Side-chain swaps in a minibinder against a bacterial 2Fe-2S ferredoxin-type domain-containing protein

Target sequence: MAYKITINDHIYELDLEGEMPLLWVLRDVLGMAGTKFGCGRGLCGACTVLIDGAPTRSCITTLDSIGTSVVVTIEGIHKIPSGQRIQDAWLALDVSQCGYCQSGQIVSATALLNEKSKPTESDIDDGMGGNICRCGTYQRIRNAILLAAAG

Starting binder sequence: GLEELKDIVRDNLKEAKTPLQAASVIDFMLFMLAPDNAEYAMNPDGTPNYEYFKEHVDKDILEEMFDLALDAVENNPELKEEVEKIRDRALHH

The predicted pose of the binder on its target:
């Protein structure tokens, strides 16, 4: 079935199964490997993208559920002003260790900053609690979000 | 823990439809097995540094996890071939 979806300001016409997880549409069909596979069950946050600005787990979101919504992935996050500030803060504070979870973390952090331009540490803990980092970079992540909010 | 990782890997490999999907599950497996502060586990271009895992993950654990992965795809030759290619790189076969 043919689907017309918007990803990172580009419109794609895809003749695919409607039940296909968006994660595999991104990584497998479109070659956009920045969105990472994790638990596959929506629990870890590695696969997080934005759908109409809301952080969404792409591994459990089906192609046929997207409709006219706008998808933003880590590849396009810089086009959002808060996303650019988040990425700049990630680099300034050298947040990443292994780097695997960072795509999902950056996407979630961008959504948080759009919702709350001056987040408290409690706001950050609440907004980022669904994104697991095996390398334990949580304090650097918190500091980067605070830095981005200040700019 | 390790038992939860085994369940995730097994279940998702049984659902994988393409070699790229299987490879994505194996990449997750490798990053979860890496020691803390695995700064060089990812290449600058975002792909896995398979030599890193060979050097920094216990070889017996790697072999056990790849045996589990190969068992999960045993009836799908295309996926089995992909998992074997990654195993060779990660174990320096």
């Amino acid at each position: 079935m043919a689907y017309k979806i918007t990803i990172n300001d580009h419109i794609y016409e895809l003749d695919l199964e409607g039940e296909m997880p968006l994660l595999w549409v991104l990584r497998d069909v479109l070659g956009m490997a920045g969105t990472k596979f994790g638990c596959g069950r929506g629990l870890c946050g590695a696969c997080t993208v934005l759908i109409d600005g809301a952080p969404t787990r792409s591994c459990i979101t089906t192609l046929d559920s997207i409709g006219t919504s706008v998808v933003v992935t880590i590849e396009g996050i810089h086009k959002i002003p808060s996303g650019q500030r988040i990425q700049d803060a990630w680099l300034a504070l050298d947040v990443s260790q292994c780097g695997y979870c960072q795509s999902g973390q950056i996407v979630s952090a961008t959504a948080l900053l759009n919702e709350k331009s001056k987040p408290t540490e409690s706001d950050i803990d609440d907004g980022m609690g669904g994104n697991i980092c095996r390398c334990g970079t949580y304090q650097r992540i918190r500091n980067a979000i605070l830095l981005a909010a200040a700019g | 823990g390790l038992e939860e990782l085994k369940d995730i890997v097994r279940d998702n490999l049984k659902e994988a439809k393409t070699p790229l999907q299987a490879a994505s599950v194996i990449d997750f497996m490798l990053f979860m097995l890496a020691p803390d502060n695995a700064e060089y586990a990812m290449n600058p271009d975002g792909t896995p540094n398979y030599e890193y895992f060979k050097e920094h993950v216990d070889k017996d654990i790697l072999e056990e996890m790849f045996d589990l992965a190969l068992d999960a795809v045993e009836n799908n030759p295309e996926l089995k071939e992909e998992v074997e290619k990654i195993r060779d790189r990660a174990l320096h076969h």

All structures and effects on binding described here come from computation rather than experiment.

1. With F28L, P35W and E39H installed, the binder is predicted to be far inferior to the starting design. Originally, F28 in helix 2 rests against target F37, G38 and Y100, while in the following loop the P35 backbone hydrogen-bonds to target R134 and E39 grazes target Q97. The mutant cannot be placed reliably on the target, so its contacts are unknown. Losing the aromatic ring at 28 is one plausible cause.

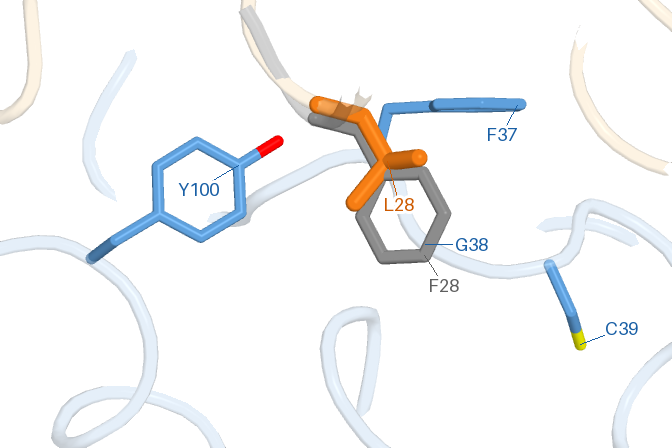
F28L, with the old side chain in gray, the new one in orange, and target F37, G38, C39 and Y100 in blue. Only one of the repeated predictions is pictured each time, with dashes for its possible hydrogen bonds; the text goes by what most predictions agree on, which may be fewer bonds.

2. Predicted binding to the target after D36E and M42I: reduced. Both swaps lie in the loop after helix 2. D36 forms a salt bridge with target R134, which the longer glutamate only brushes. M42 lies against target G99 and Y100, whereas the branched isoleucine makes only glancing contact with target C98 and Y100. Either loss could matter, and the starting design remains the running best.

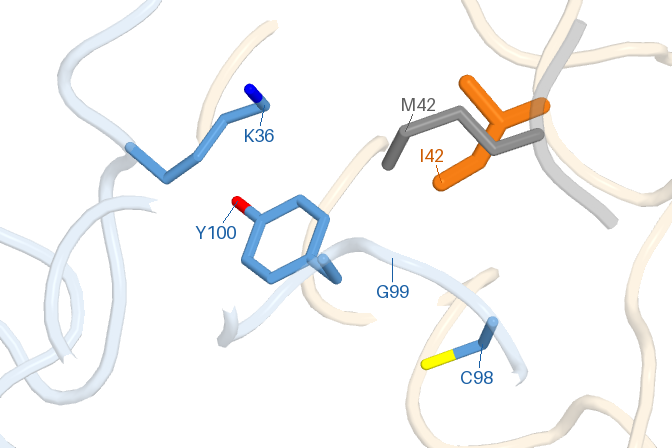
M42I beside target K36, C98, G99 and Y100.

3. Following I8E, S24D and F31Y, the modelled complex shows improved binding. In helix 2, S24D turns a hydrogen bond with target R27 into a salt bridge and adds packing against target F37. Y31 keeps contact with target Y100, trades target C98 for packing against target R134, and hydrogen-bonds to that arginine's backbone. In helix 1, I8E loosens contact with target C39. The new charge pair is a likely contributor, though it is not tested alone. All three swaps enter the running best.

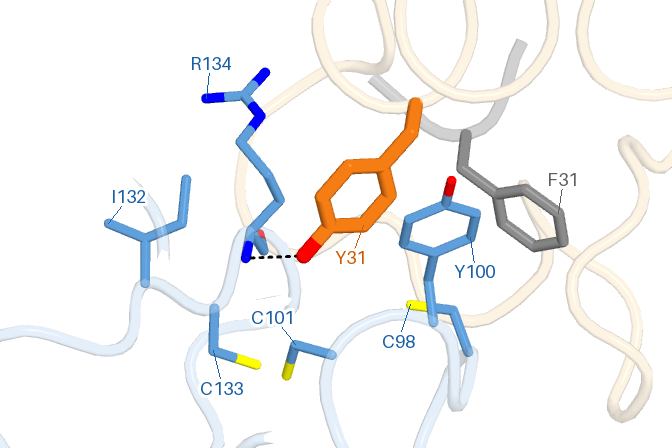
F31Y among target residues including C98, Y100 and R134.

4. Swap in E15R and L20F, and the binder ends up stronger in the prediction. Position 15 in helix 1 gives up a salt bridge with target R41, but the long arginine donates hydrogen bonds to the backbone of target G40 and C59. In helix 2, L20 rests only on target D28 in the running best, while the broader phenylalanine also covers target R27. These gains apparently outweigh the losses, which include a hydrogen bond from binder N12 to target R41. Both swaps are carried forward.

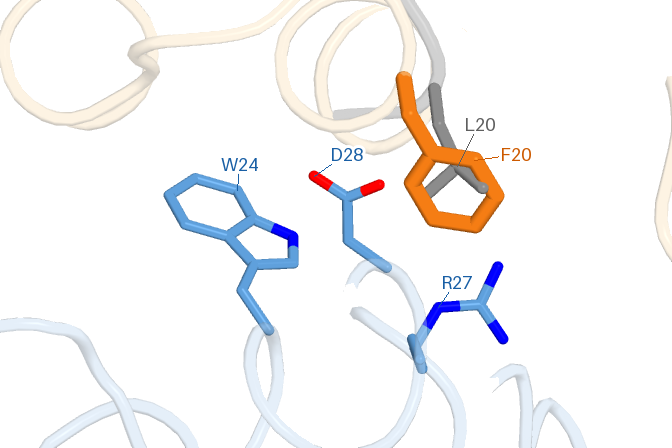
L20F beside target W24, R27 and D28.

5. With D24S and E84L installed, the binder is expected to prove far inferior to the running best. Serine at 24 reduces the salt bridge with target R27 to a hydrogen bond and drops the hydrogen bond to target W24. The salt bridge between binder D11 and target R41 also disappears. Position 84, in helix 5, has no lasting target contact in either form. This points to the lost charge at 24, although an effect of L84 on the fold cannot be excluded.

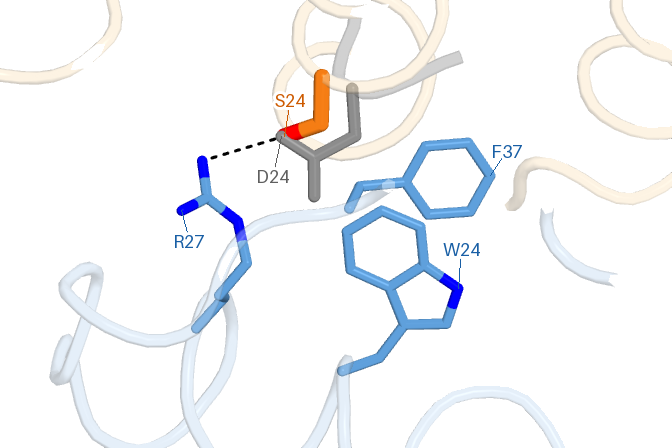
D24S beside target W24, R27 and F37.

6. Computed binding after A34D and N37Q: about unchanged. Position 34, at the end of helix 2, hydrogen-bonds to target R134 through its backbone, which aspartate does just as alanine does. No salt bridge forms. In the loop, N37 skims target Q97, R134 and C135, while the longer glutamine settles against R134. The added contact brings no evident benefit, and neither swap is kept.

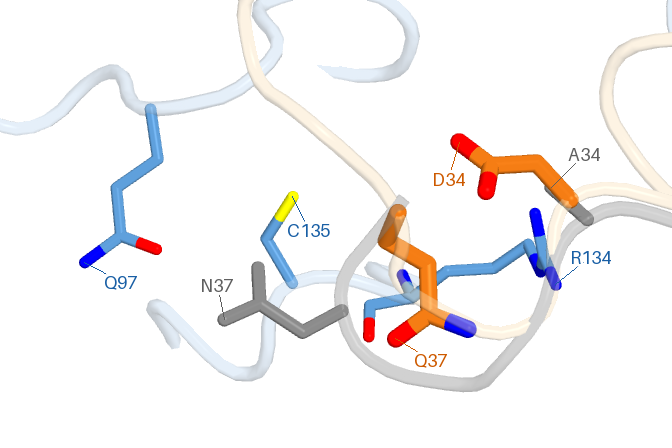
N37Q and A34D near target Q97, R134 and C135.

7. Following F20K and F28V, the complex shows severely impaired binding in the model. Both swaps remove aromatic rings from helix 2. K20 retains contact with target D28 but loses target R27, whose positive charge may repel it. F28 spans target F37, G38, C39 and Y100, while the small valine reaches only F37 and G38. The lost coverage probably explains the decline, and the running best stands.

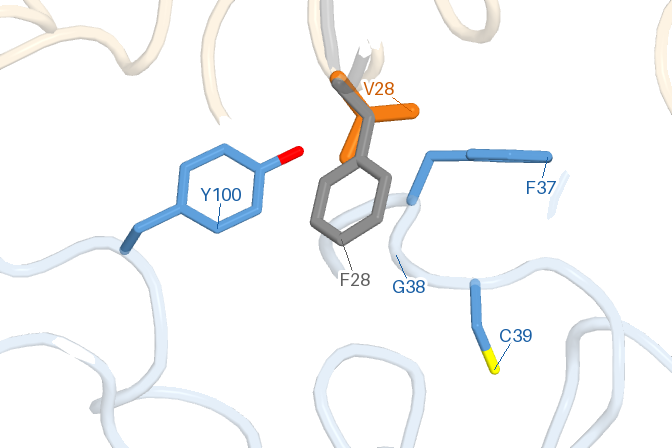
F28V beside target F37, G38, C39 and Y100.

8. Swap in T18N and Q21M, and the binder ends up much weaker by prediction. At 18, in the loop before helix 2, asparagine preserves the threonine's hydrogen bond to target D28. Q21 in helix 2 both touches and hydrogen-bonds to that aspartate, but methionine has no side-chain donor and lies against target M20 and W24 instead. Losing a polar partner for target D28 is the likelier cause. Neither swap is kept.

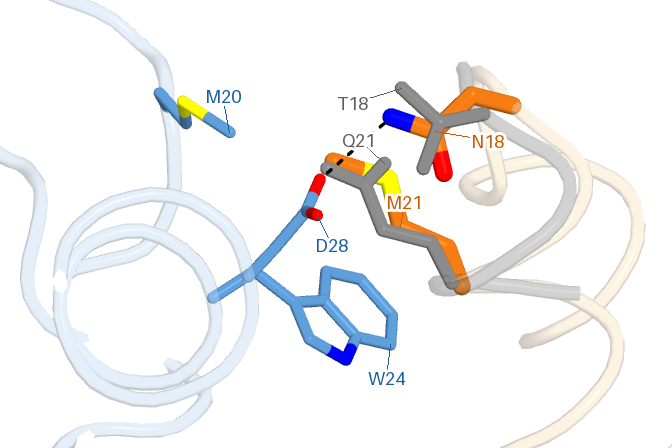
Q21M and T18N near target M20, W24 and D28.

9. With E4D and P35R installed, the binder is predicted to be superior, and the mutant becomes the running best. Before and after, position 4 in helix 1 only grazes target R41, and loop position 35 only grazes target R134. Elsewhere, binder A38 and E39 gain packing against target C98, while the backbones of binder Y31 and A34 lose hydrogen bonds to R134. Removing proline may let the loop resettle, but the swapped residues' own contacts do not explain the gain.

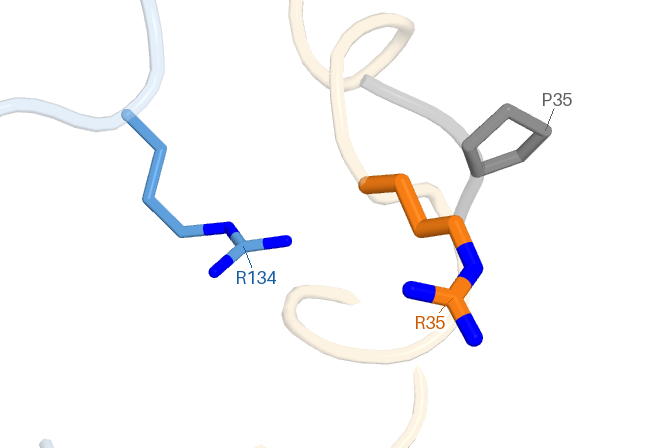
P35R near target R134.

10. Modelled binding after N12D and V25I: reduced, so the running best stands. N12 in helix 1 lies against target F37 and hydrogen-bonds to the backbone of target C39. Aspartate gives up both for a salt bridge with target R41, which binder D11 loses in turn. Binder R15 also loses its bond to target G40 and sits near the like-charged R41. In helix 2, I25 keeps the valine's contact with target F37 but not with target W24. The new salt bridge seems merely to replace an existing one.

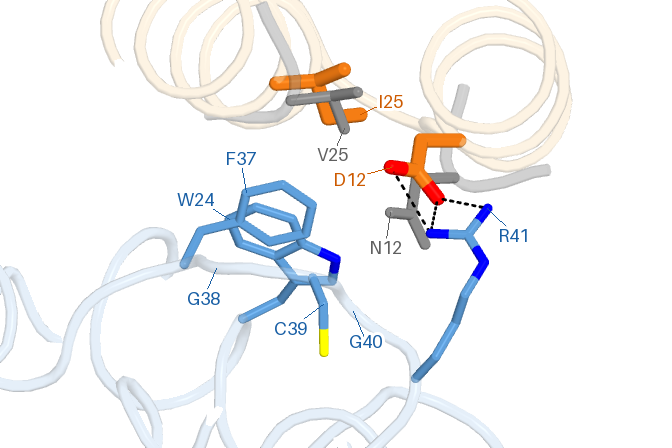
N12D and V25I near target W24, F37, C39 and R41.

11. Following F20Y and A38G, the complex shows essentially unchanged predicted binding. Tyrosine preserves the ring's packing against target R27 and D28 and adds a hydrogen bond to R27. In the loop, glycine lacks the methyl group of A38 and nearly loses contact with target C98. The swaps may each be neutral or may offset each other, and neither is adopted.

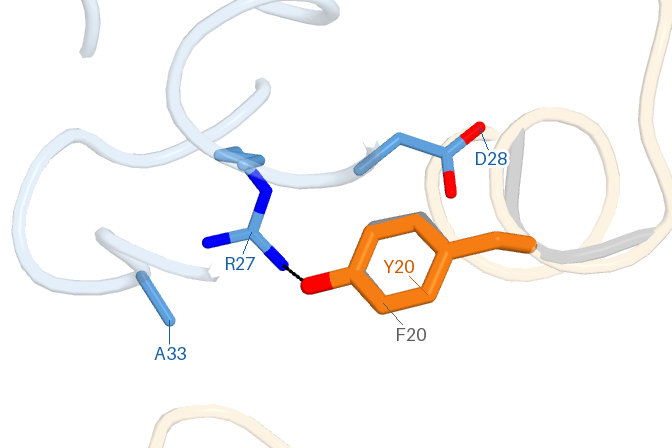
F20Y beside target R27, D28 and A33.

12. Swap in R15L and Y31W, and the binder is expected to end up weaker. Leucine cannot make the arginine's hydrogen bonds to the backbone of target G40 and C59, and only brushes target W24. W31 lies against target Y100 and R134 as tyrosine does, but binder F28 loses its packing with target F37 and Y100. The missing hydrogen bonds or a neighbor displaced by the larger ring could be responsible. The running best is retained.

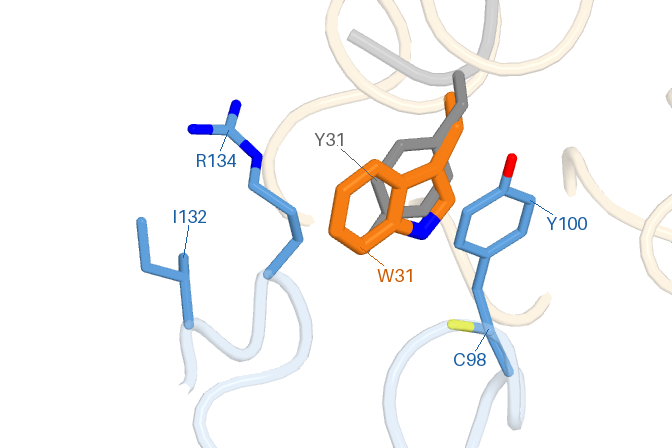
Y31W beside target C98, Y100, I132 and R134.

13. With D7M, F20Y and V25S installed, the binder is computed to be far inferior. D7 in helix 1 hydrogen-bonds through its backbone to target R41, whereas methionine makes only slight contact. Y20 behaves as in mutant 11. V25 fits against target W24 and F37, but the small, polar serine hardly reaches F37, and binder F28 loses that residue too. Since F20Y appears tolerated in mutant 11, suspicion falls on the other two swaps. None is kept.

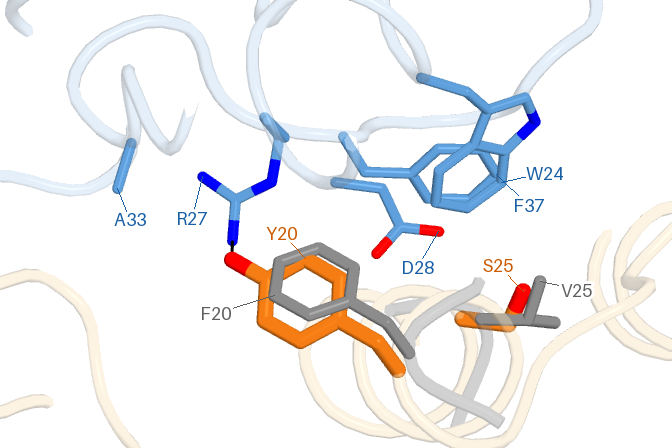
F20Y and V25S near target W24, R27, D28 and F37.

14. Predicted binding after R15W and F20Y: greatly reduced. Y20 again hydrogen-bonds to target R27. W15 abandons the backbone of target G40 and C59 to lie against target P21 and W24, while binder D24 and V25 lose their packing with that tryptophan. Together with mutant 12, this suggests that hydrophobic bulk at 15 cannot replace the arginine's hydrogen bonds. The running best is unchanged.

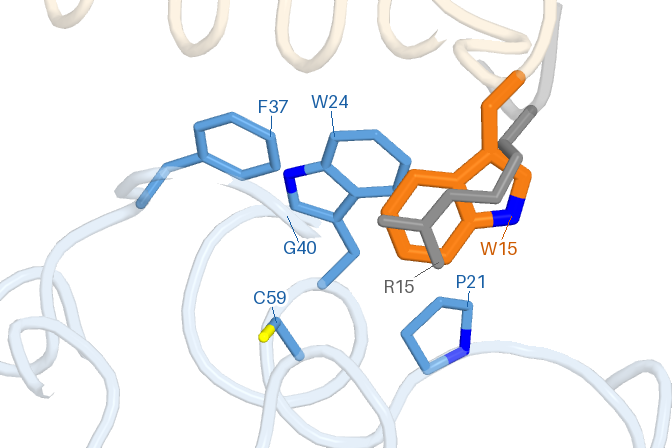
R15W among target P21, W24, F37, G40 and C59.

15. Following D11E and F20K, the modelled complex shows impaired binding, and neither swap is kept. In helix 1, the longer glutamate loses the salt bridge that D11 makes with target R41, suggesting that reach matters as well as charge. K20 again touches target D28 but not target R27, as in mutant 7. Either loss may contribute.

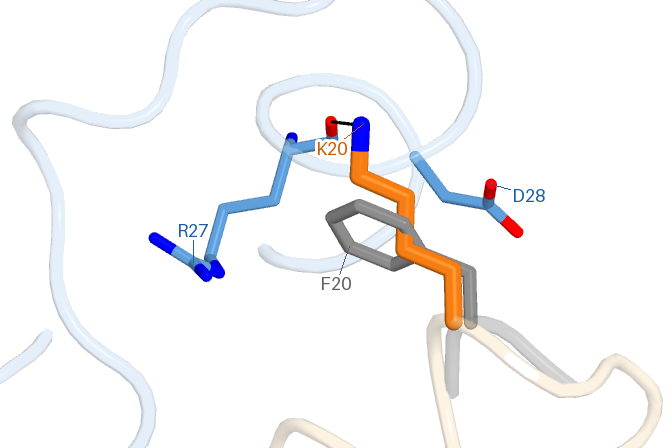
F20K beside target R27 and D28.

The best design overall is mutant 9, which carries E4D, I8E, E15R, L20F, S24D, F31Y and P35R. It is predicted to bind far better than the starting design, with a confidently modelled interface.

Final binder sequence: GLEDLKDEVRDNLKRAKTPFQAADVIDFMLYMLARDNAEYAMNPDGTPNYEYFKEHVDKDILEEMFDLALDAVENNPELKEEVEKIRDRALHH

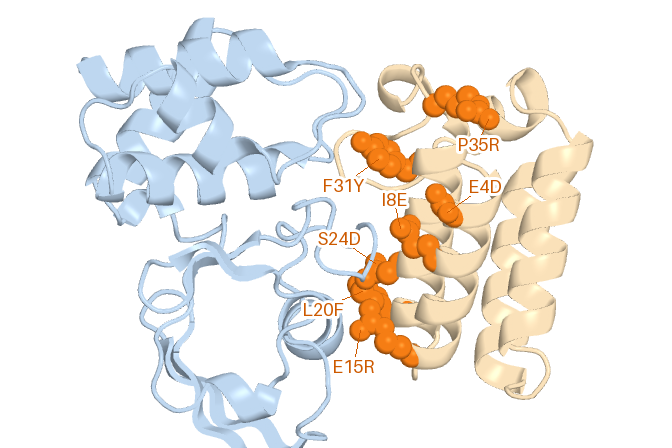
The whole final complex, with the target in pale blue, the binder in pale orange and side chains that differ from the start as orange spheres.

Because the swaps are tested in groups, preferences at single positions are inferred. In helix 2, the predictions favor aspartate at 24 to pair with target R27, and phenylalanine or tyrosine at 20 to cover target R27 and D28. Binder T18 and Q21 supply hydrogen bonds to target D28. Hydrophobic packing comes from binder V25 against target W24 and F37, and from binder F28 across target F37, G38, C39 and Y100. Binder Y31 and M32 meet target R134, and the following loop rests on target C98.

In helix 1, the predictions favor polar side chains of suitable reach: aspartate at 11 for target R41, asparagine at 12 for the backbone of target C39, and arginine at 15 for the backbone of target G40 and C59. They disfavor hydrophobic residues at 15 or 21, a competing acid at 12, lysine at 20, serine at 24 or 25, and smaller aliphatic side chains in place of the ring at 28.